# Side-chain replacements in a minibinder against an Mrr-like domain protein

The starting design was a 94-residue minibinder whose helices 3 and 4 lay against a mostly helical patch of the target, a restriction system Mrr-like N-terminal domain-containing protein from Actinomycetota.

Target sequence: MSRRDLVHILDALWTASGGRPNVGMSVSDLDIAIGRGRRDMRTPLNLQSLNEDGRAAPLPDGTWALTPAGIDWLKQDRELSDR

Starting design: SSLSPSQRSILRAIRRFIAAARDKDKREEARRLGRAALEEMRRSPESDPDLFEIMELMFELLNKADPDNPKGRETIERGIRLLEAAVRRFEAEQ

A model of the two together, with the target as the first chain:
Amino acid sequence: MSRRDLVHILDALWTASGGRPNVGMSVSDLDIAIGRGRRDMRTPLNLQSLNEDGRAAPLPDGTWALTPAGIDWLKQDRELSDR
Amino acid sequence: SSLSPSQRSILRAIRRFIAAARDKDKREEARRLGRAALEEMRRSPESDPDLFEIMELMFELLNKADPDNPKGRETIERGIRLLEAAVRRFEAEQ
Repeated sequence: MSRRDLVHILDALWTASGGRPNVGMSVSDLDIAIGRGRRDMRTPLNLQSLNEDGRAAPLPDGTWALTPAGIDWLKQDRELSDR
Repeated sequence: SSLSPSQRSILRAIRRFIAAARDKDKREEARRLGRAALEEMRRSPESDPDLFEIMELMFELLNKADPDNPKGRETIERGIRLLEAAVRRFEAEQ
């Protein structure tokens, strides 16, 4: 499993939400944002992995959003990359 | 759709993995079957790279999720449904 794929999804969710929790993005829109084909099953599986880590969660409307933990994690990841 | 002997063997290996992965008491068997399926796919020139990545992601999800936690069992169940859908799509495209 690629850590880069998980970070890519988190970055796309951040871009769509402005770094806020509970702003959802559909799997379809995520696939567009990260350059995946519409029939690619990798994004749903990666989202399950992020959910297990507590970094992303499904909203009632079936879209996916960053959690506060996911936001904090991504901020930390970006700070380490800037060094 | 028309599957080669190698493709049929790969799908059989994936289905054996799925059957074991559904049973929380067969977690070690599921790991063994998942590793075996991934190895067989690596060896096969007819292996679909998209199906391989999906199988790899499901295998990693199985290893990550806690089988004694209801959330972990739910995660595995959802992953299995996604893998089954990927298998059906692969079969339909051959």

Binder helix 3 set Ile54, Leu57 and Leu61 against the target between salt bridges, from Asp50 and Glu53 to target Arg42 and from Lys64 to target Asp53. Helix 4 reached from target Asn51 to Arg39. All structures and binding effects were calculated, not determined experimentally. Each round made one replacement in the template, the best design so far.

(1) Leu61→His had a detrimental effect on predicted affinity. The leucine, on helix 3, had rested against target Gln48 and Ser49, whereas the variant could not be placed reliably. A rigid, polar ring probably fitted this spot less well than an aliphatic side chain.

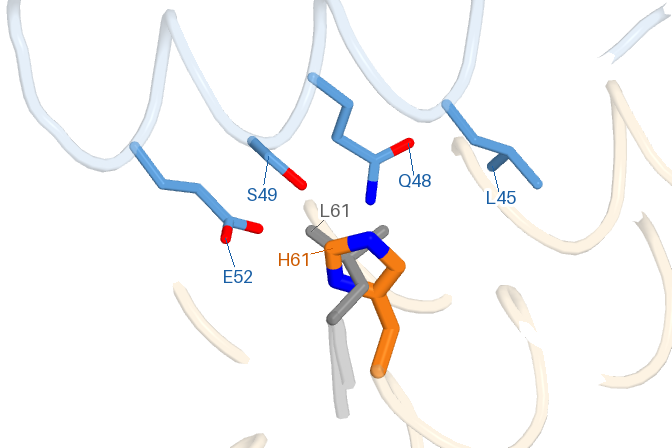
Leu61→His, with the old side chain in gray, the new one in orange, and target Leu45, Gln48, Ser49 and Glu52 in blue. Only one of the repeated predictions is pictured each time, with dashes for its possible hydrogen bonds; the discussion ignores those that don't recur across predictions.

(2) Arg78→Lys weakened the modelled interaction with the target. The arginine, on helix 4, had lain against target Gln48, and no dependable binding mode emerged with lysine. Because the charge was conserved, arginine's reach or flat guanidinium group may have mattered.

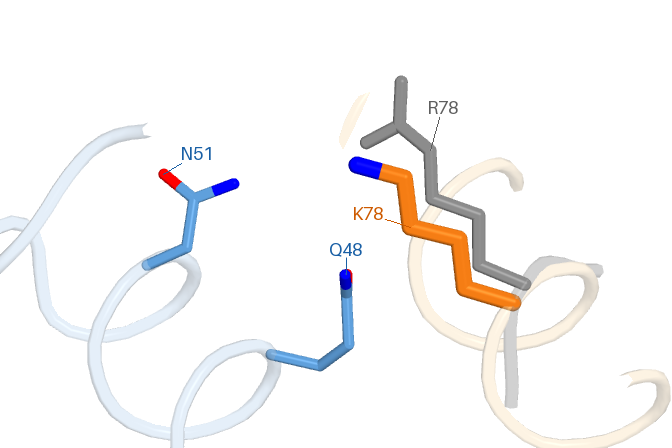
Arg78→Lys, overlaid on the template's pose, with target Gln48 and Asn51.

(3) The binder bearing Ala65→Arg underperformed the template in the predictions. This loop alanine had only grazed target Glu52. Although arginine could in principle pair with that acid, the variant's placement was uncertain, and the contacts did not explain why.

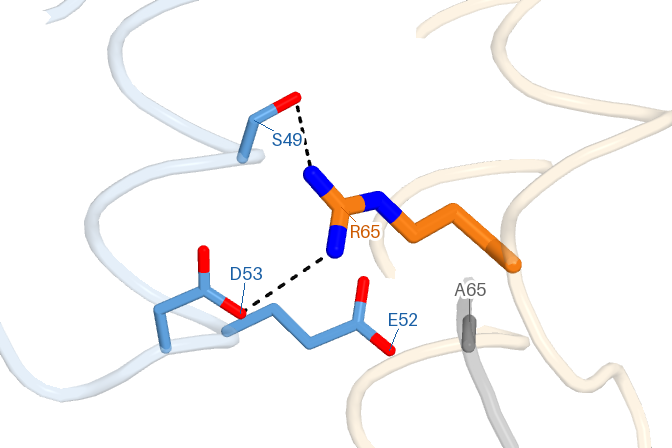
Ala65→Arg beside target Ser49, Glu52 and Asp53.

(4) Predicted affinity after Leu61→Ala was reduced. Alanine offered little to cover target Gln48 and Ser49, and no convincing complex resulted. Together with the histidine variant, this suggested that the position needed both bulk and nonpolar character.

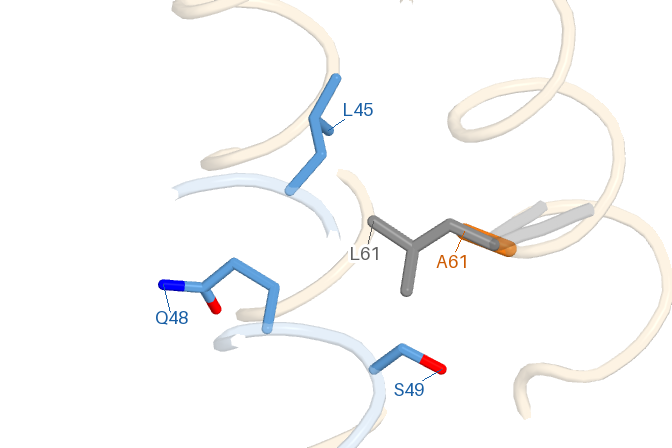
Leu61→Ala, overlaid on the template's pose, with target Leu45, Gln48 and Ser49.

(5) The computed effect of Glu93→Trp on affinity was unfavorable. The glutamate, near the end of helix 4, had made only marginal contact with target Arg39, yet the variant lacked a well-defined pose. Loss of a longer-range charge attraction was one possible cause.

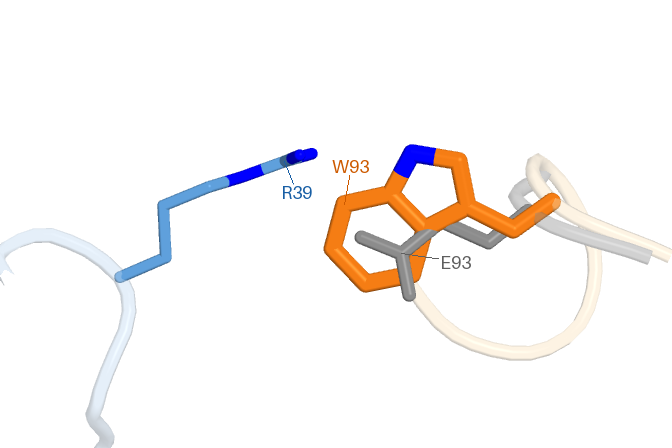
Glu93→Trp, overlaid on the template's pose, with target Arg39.

(6) Glu53→Trp was predicted to weaken the interaction. On helix 3, the glutamate had both leaned on target Arg42 and formed a salt bridge with it. Tryptophan could not supply that charge pairing, which probably explained why the variant had no reliable placement.

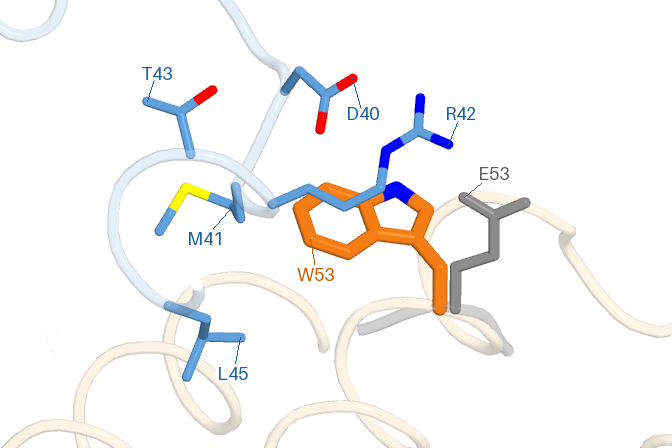
Glu53→Trp, overlaid on the template's pose, with target Arg42 and its neighbors.

(7) The binder carrying Leu57→Glu fared worse than the template in the calculations. The leucine had sat centrally on helix 3, against target Met1, Arg42, Leu45 and Asn46. The variant's binding mode was unresolved, perhaps because burying a carboxylate cost more than nearby Arg42 could repay.

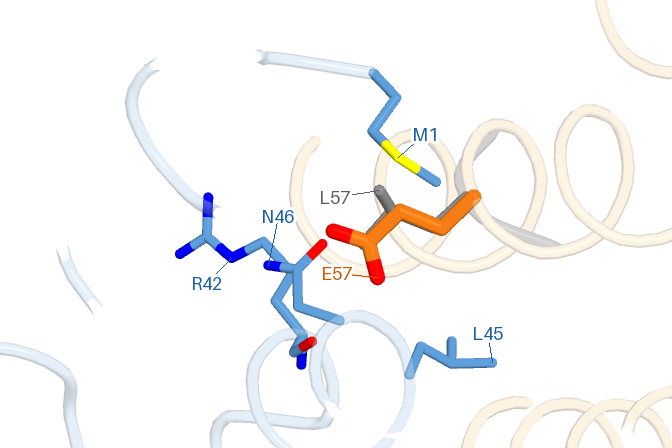
Leu57→Glu, overlaid on the template's pose, with target Met1, Arg42, Leu45 and Asn46.

(8) Expected affinity after Leu57→Val fell. Valine kept the position nonpolar but yielded no trustworthy complex. Shorter, β-branched and less suited to a helix, it probably could not fill the space between target Arg42, Leu45 and Asn46, so shape appeared to matter alongside hydrophobicity.

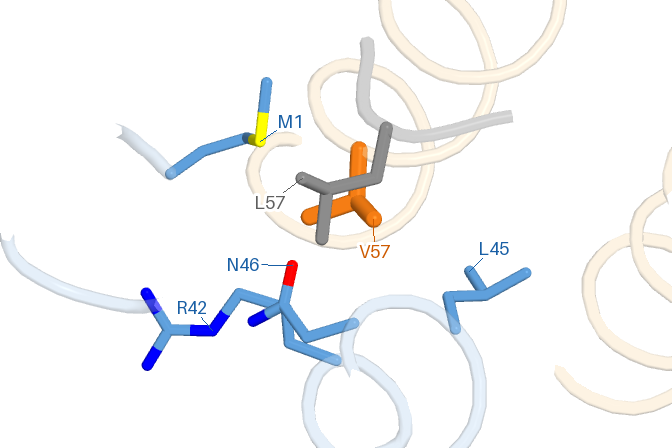
Leu57→Val among target Met1, Arg42, Leu45 and Asn46.

(9) Gly79→Trp was detrimental to predicted affinity. The glycine, on helix 4, had just brushed target Leu45, and the variant could not be positioned with confidence. A large indole ring may have crowded a place where the two proteins approached closely.

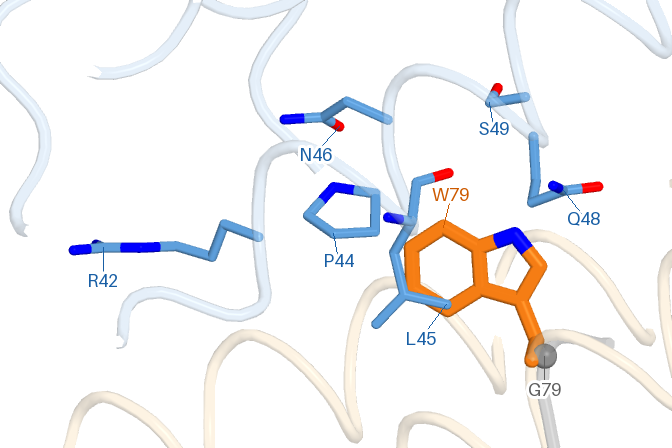
Gly79→Trp, overlaid on the template's pose, with target Leu45 and surrounding residues.

(10) Leu82→Tyr greatly strengthened the modelled interaction, and the variant became the template. On helix 4, tyrosine retained leucine's contacts with target Pro44 and Leu45 and also reached Met41. Broader coverage of this nonpolar patch apparently outweighed the loss of a hydrogen bond from binder Lys71 to the backbone of target Asn51.

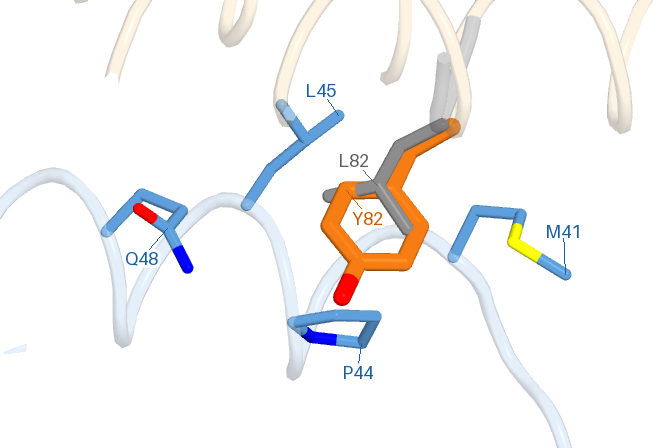
Leu82→Tyr with target Met41, Pro44, Leu45 and Gln48.

(11) The binder bearing Glu60→Phe fell far short of the template in predicted binding. The helix 3 glutamate had touched target Met1 and hydrogen-bonded to its backbone. Phenylalanine's side chain could not make that bond and may have been poorly suited to a polar setting; the resulting complex was ill defined.

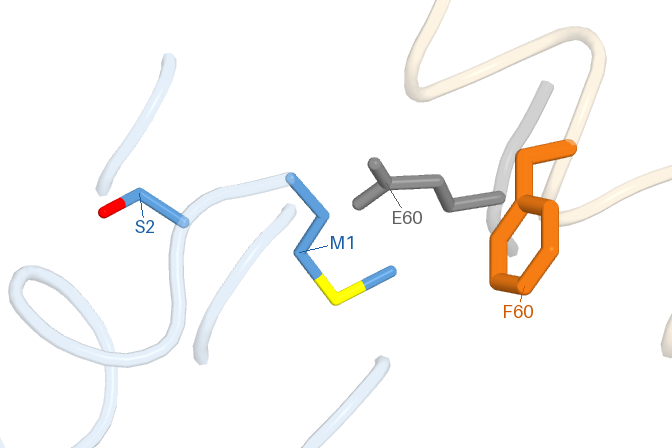
Glu60→Phe beside target Met1 and Ser2.

(12) Computed affinity after Ala85→Glu improved, and the replacement joined Tyr82 in the template. Alanine had scarcely reached target Met41 from helix 4, whereas the longer glutamate lay against it. Elsewhere, binder Ile54 shifted its contact from target Met41 to Arg42, binder Thr75 settled against target Glu52, and binder Arg78 gained a hydrogen bond to target Gln48. The benefit may therefore have been spread across the interface.

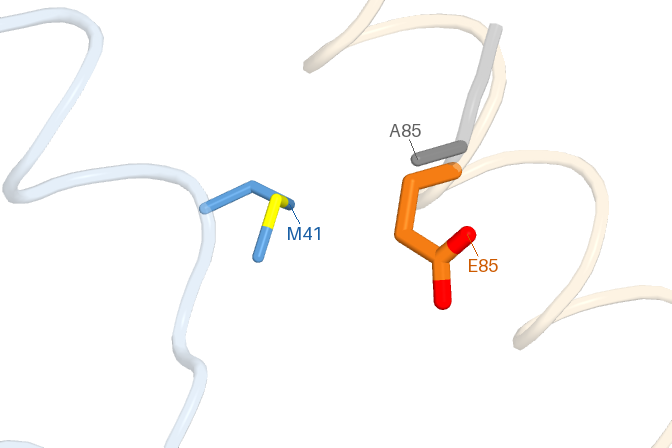
Ala85→Glu next to target Met41.

(13) The effect of Lys64→Met on predicted affinity was strongly detrimental. From helix 3, lysine had hydrogen-bonded to target Ser49, lain along Glu52 and Asp53, and formed a salt bridge with Asp53. Methionine, similar in length but uncharged, gave no credible pose, suggesting that this acidic patch called for the amino group.

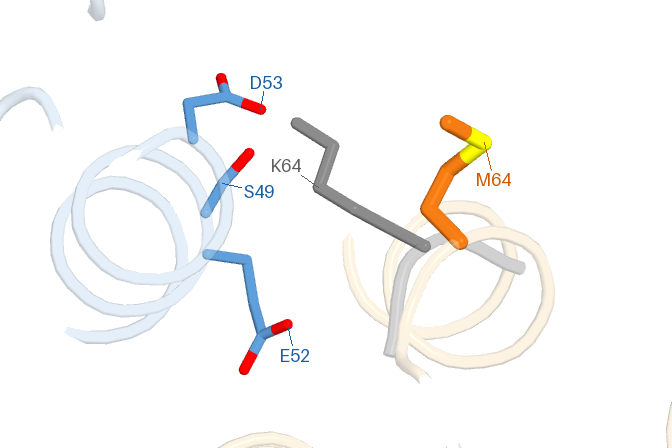
Lys64→Met, overlaid on the template's pose, with target Ser49, Glu52 and Asp53.

(14) Arg89→Gln strengthened the computed interaction and was carried forward. The helix 4 arginine had hydrogen-bonded to the backbone of target Arg39 while pressing a like charge against that residue. Glutamine kept the bond without the side-chain packing, and relief of the repulsion was the likely benefit. The hydrogen bond from binder Arg78 to target Gln48 was lost.

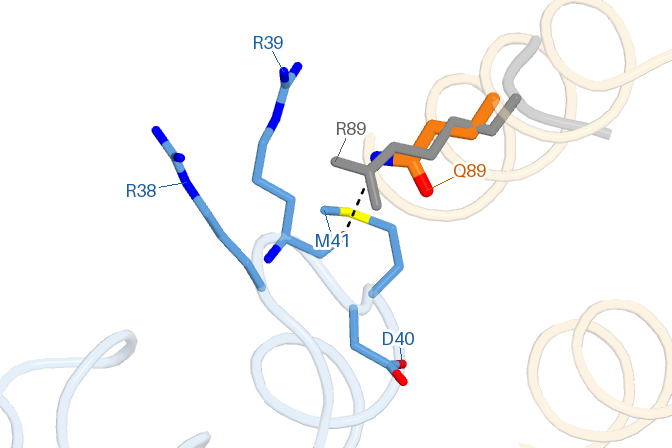
Arg89→Gln with target Arg38, Arg39, Asp40 and Met41.

(15) The binder with Gly79→Tyr was predicted to underperform the template by a wide margin. Where glycine had lightly touched target Leu45, tyrosine left the binding mode uncertain, as tryptophan had. Both results were consistent with too little room for an aromatic ring.

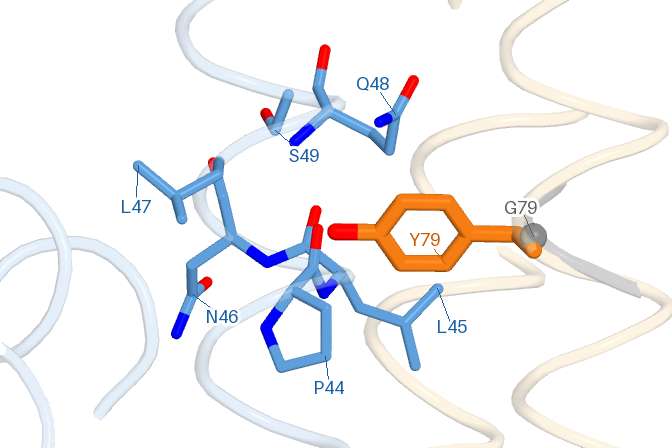
Gly79→Tyr, overlaid on the template's pose, with target residues Pro44 to Ser49.

(16) Predicted affinity after Lys71→Thr was essentially unchanged, and the template kept its lysine. This helix 4 residue by then only skimmed target Asn51 and Glu52, and threonine made a similarly faint contact with Glu52. Neither side chain seemed to contribute much.

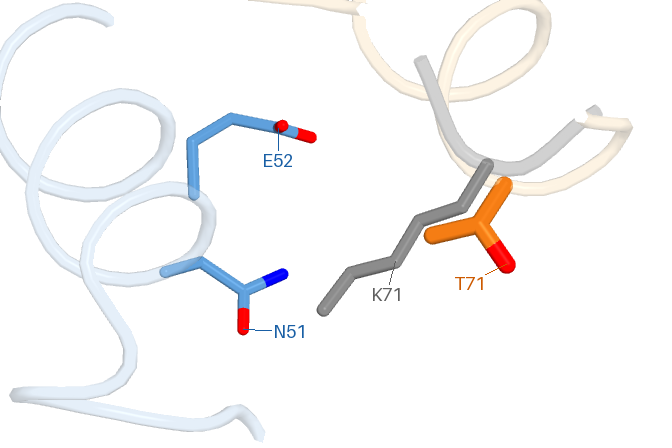
Lys71→Thr near target Asn51 and Glu52.

The best design combined Leu82→Tyr, Ala85→Glu and Arg89→Gln. It ranked far above the start in predicted binding, and its interface was modelled with confidence. In that complex, binder Glu85 also formed a salt bridge with target Arg39.

Final design: SSLSPSQRSILRAIRRFIAAARDKDKREEARRLGRAALEEMRRSPESDPDLFEIMELMFELLNKADPDNPKGRETIERGIRYLEEAVRQFEAEQ

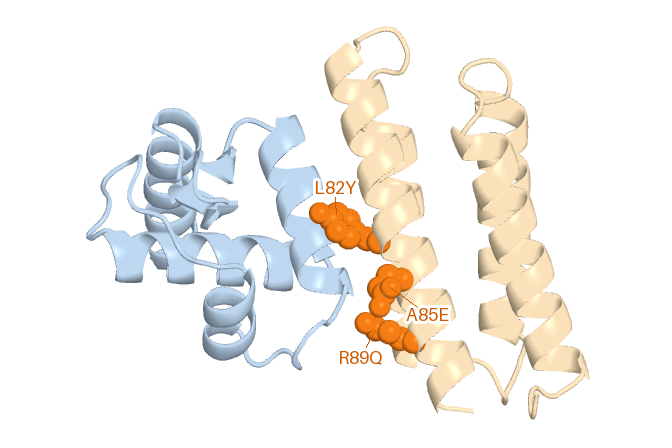
The whole final complex, with the target in pale blue, the binder in pale orange and the side chains that differ from the start as orange spheres.

Overall, the predictions favored a nonpolar center flanked by complementary charges. At the center, they preferred leucine at binder positions 57 and 61, against the target helix from Arg42 to Ser49, and tyrosine at 82, across target Met41, Pro44 and Leu45. Around it, the favored binder presented acids at 50 and 53 to target Arg42 (only 53 was varied), lysine at 64 to target Ser49 and Asp53, and arginine at 78 to target Gln48. Near target Arg39, it carried glutamate at 85 and a neutral hydrogen-bond donor at 89. The predictions argued against smaller or polar side chains at binder positions 57 and 61, aromatic rings at 79 or in place of the glutamates at 53, 60 and 93, loss of the charge at 64, and arginine at 65 or 89.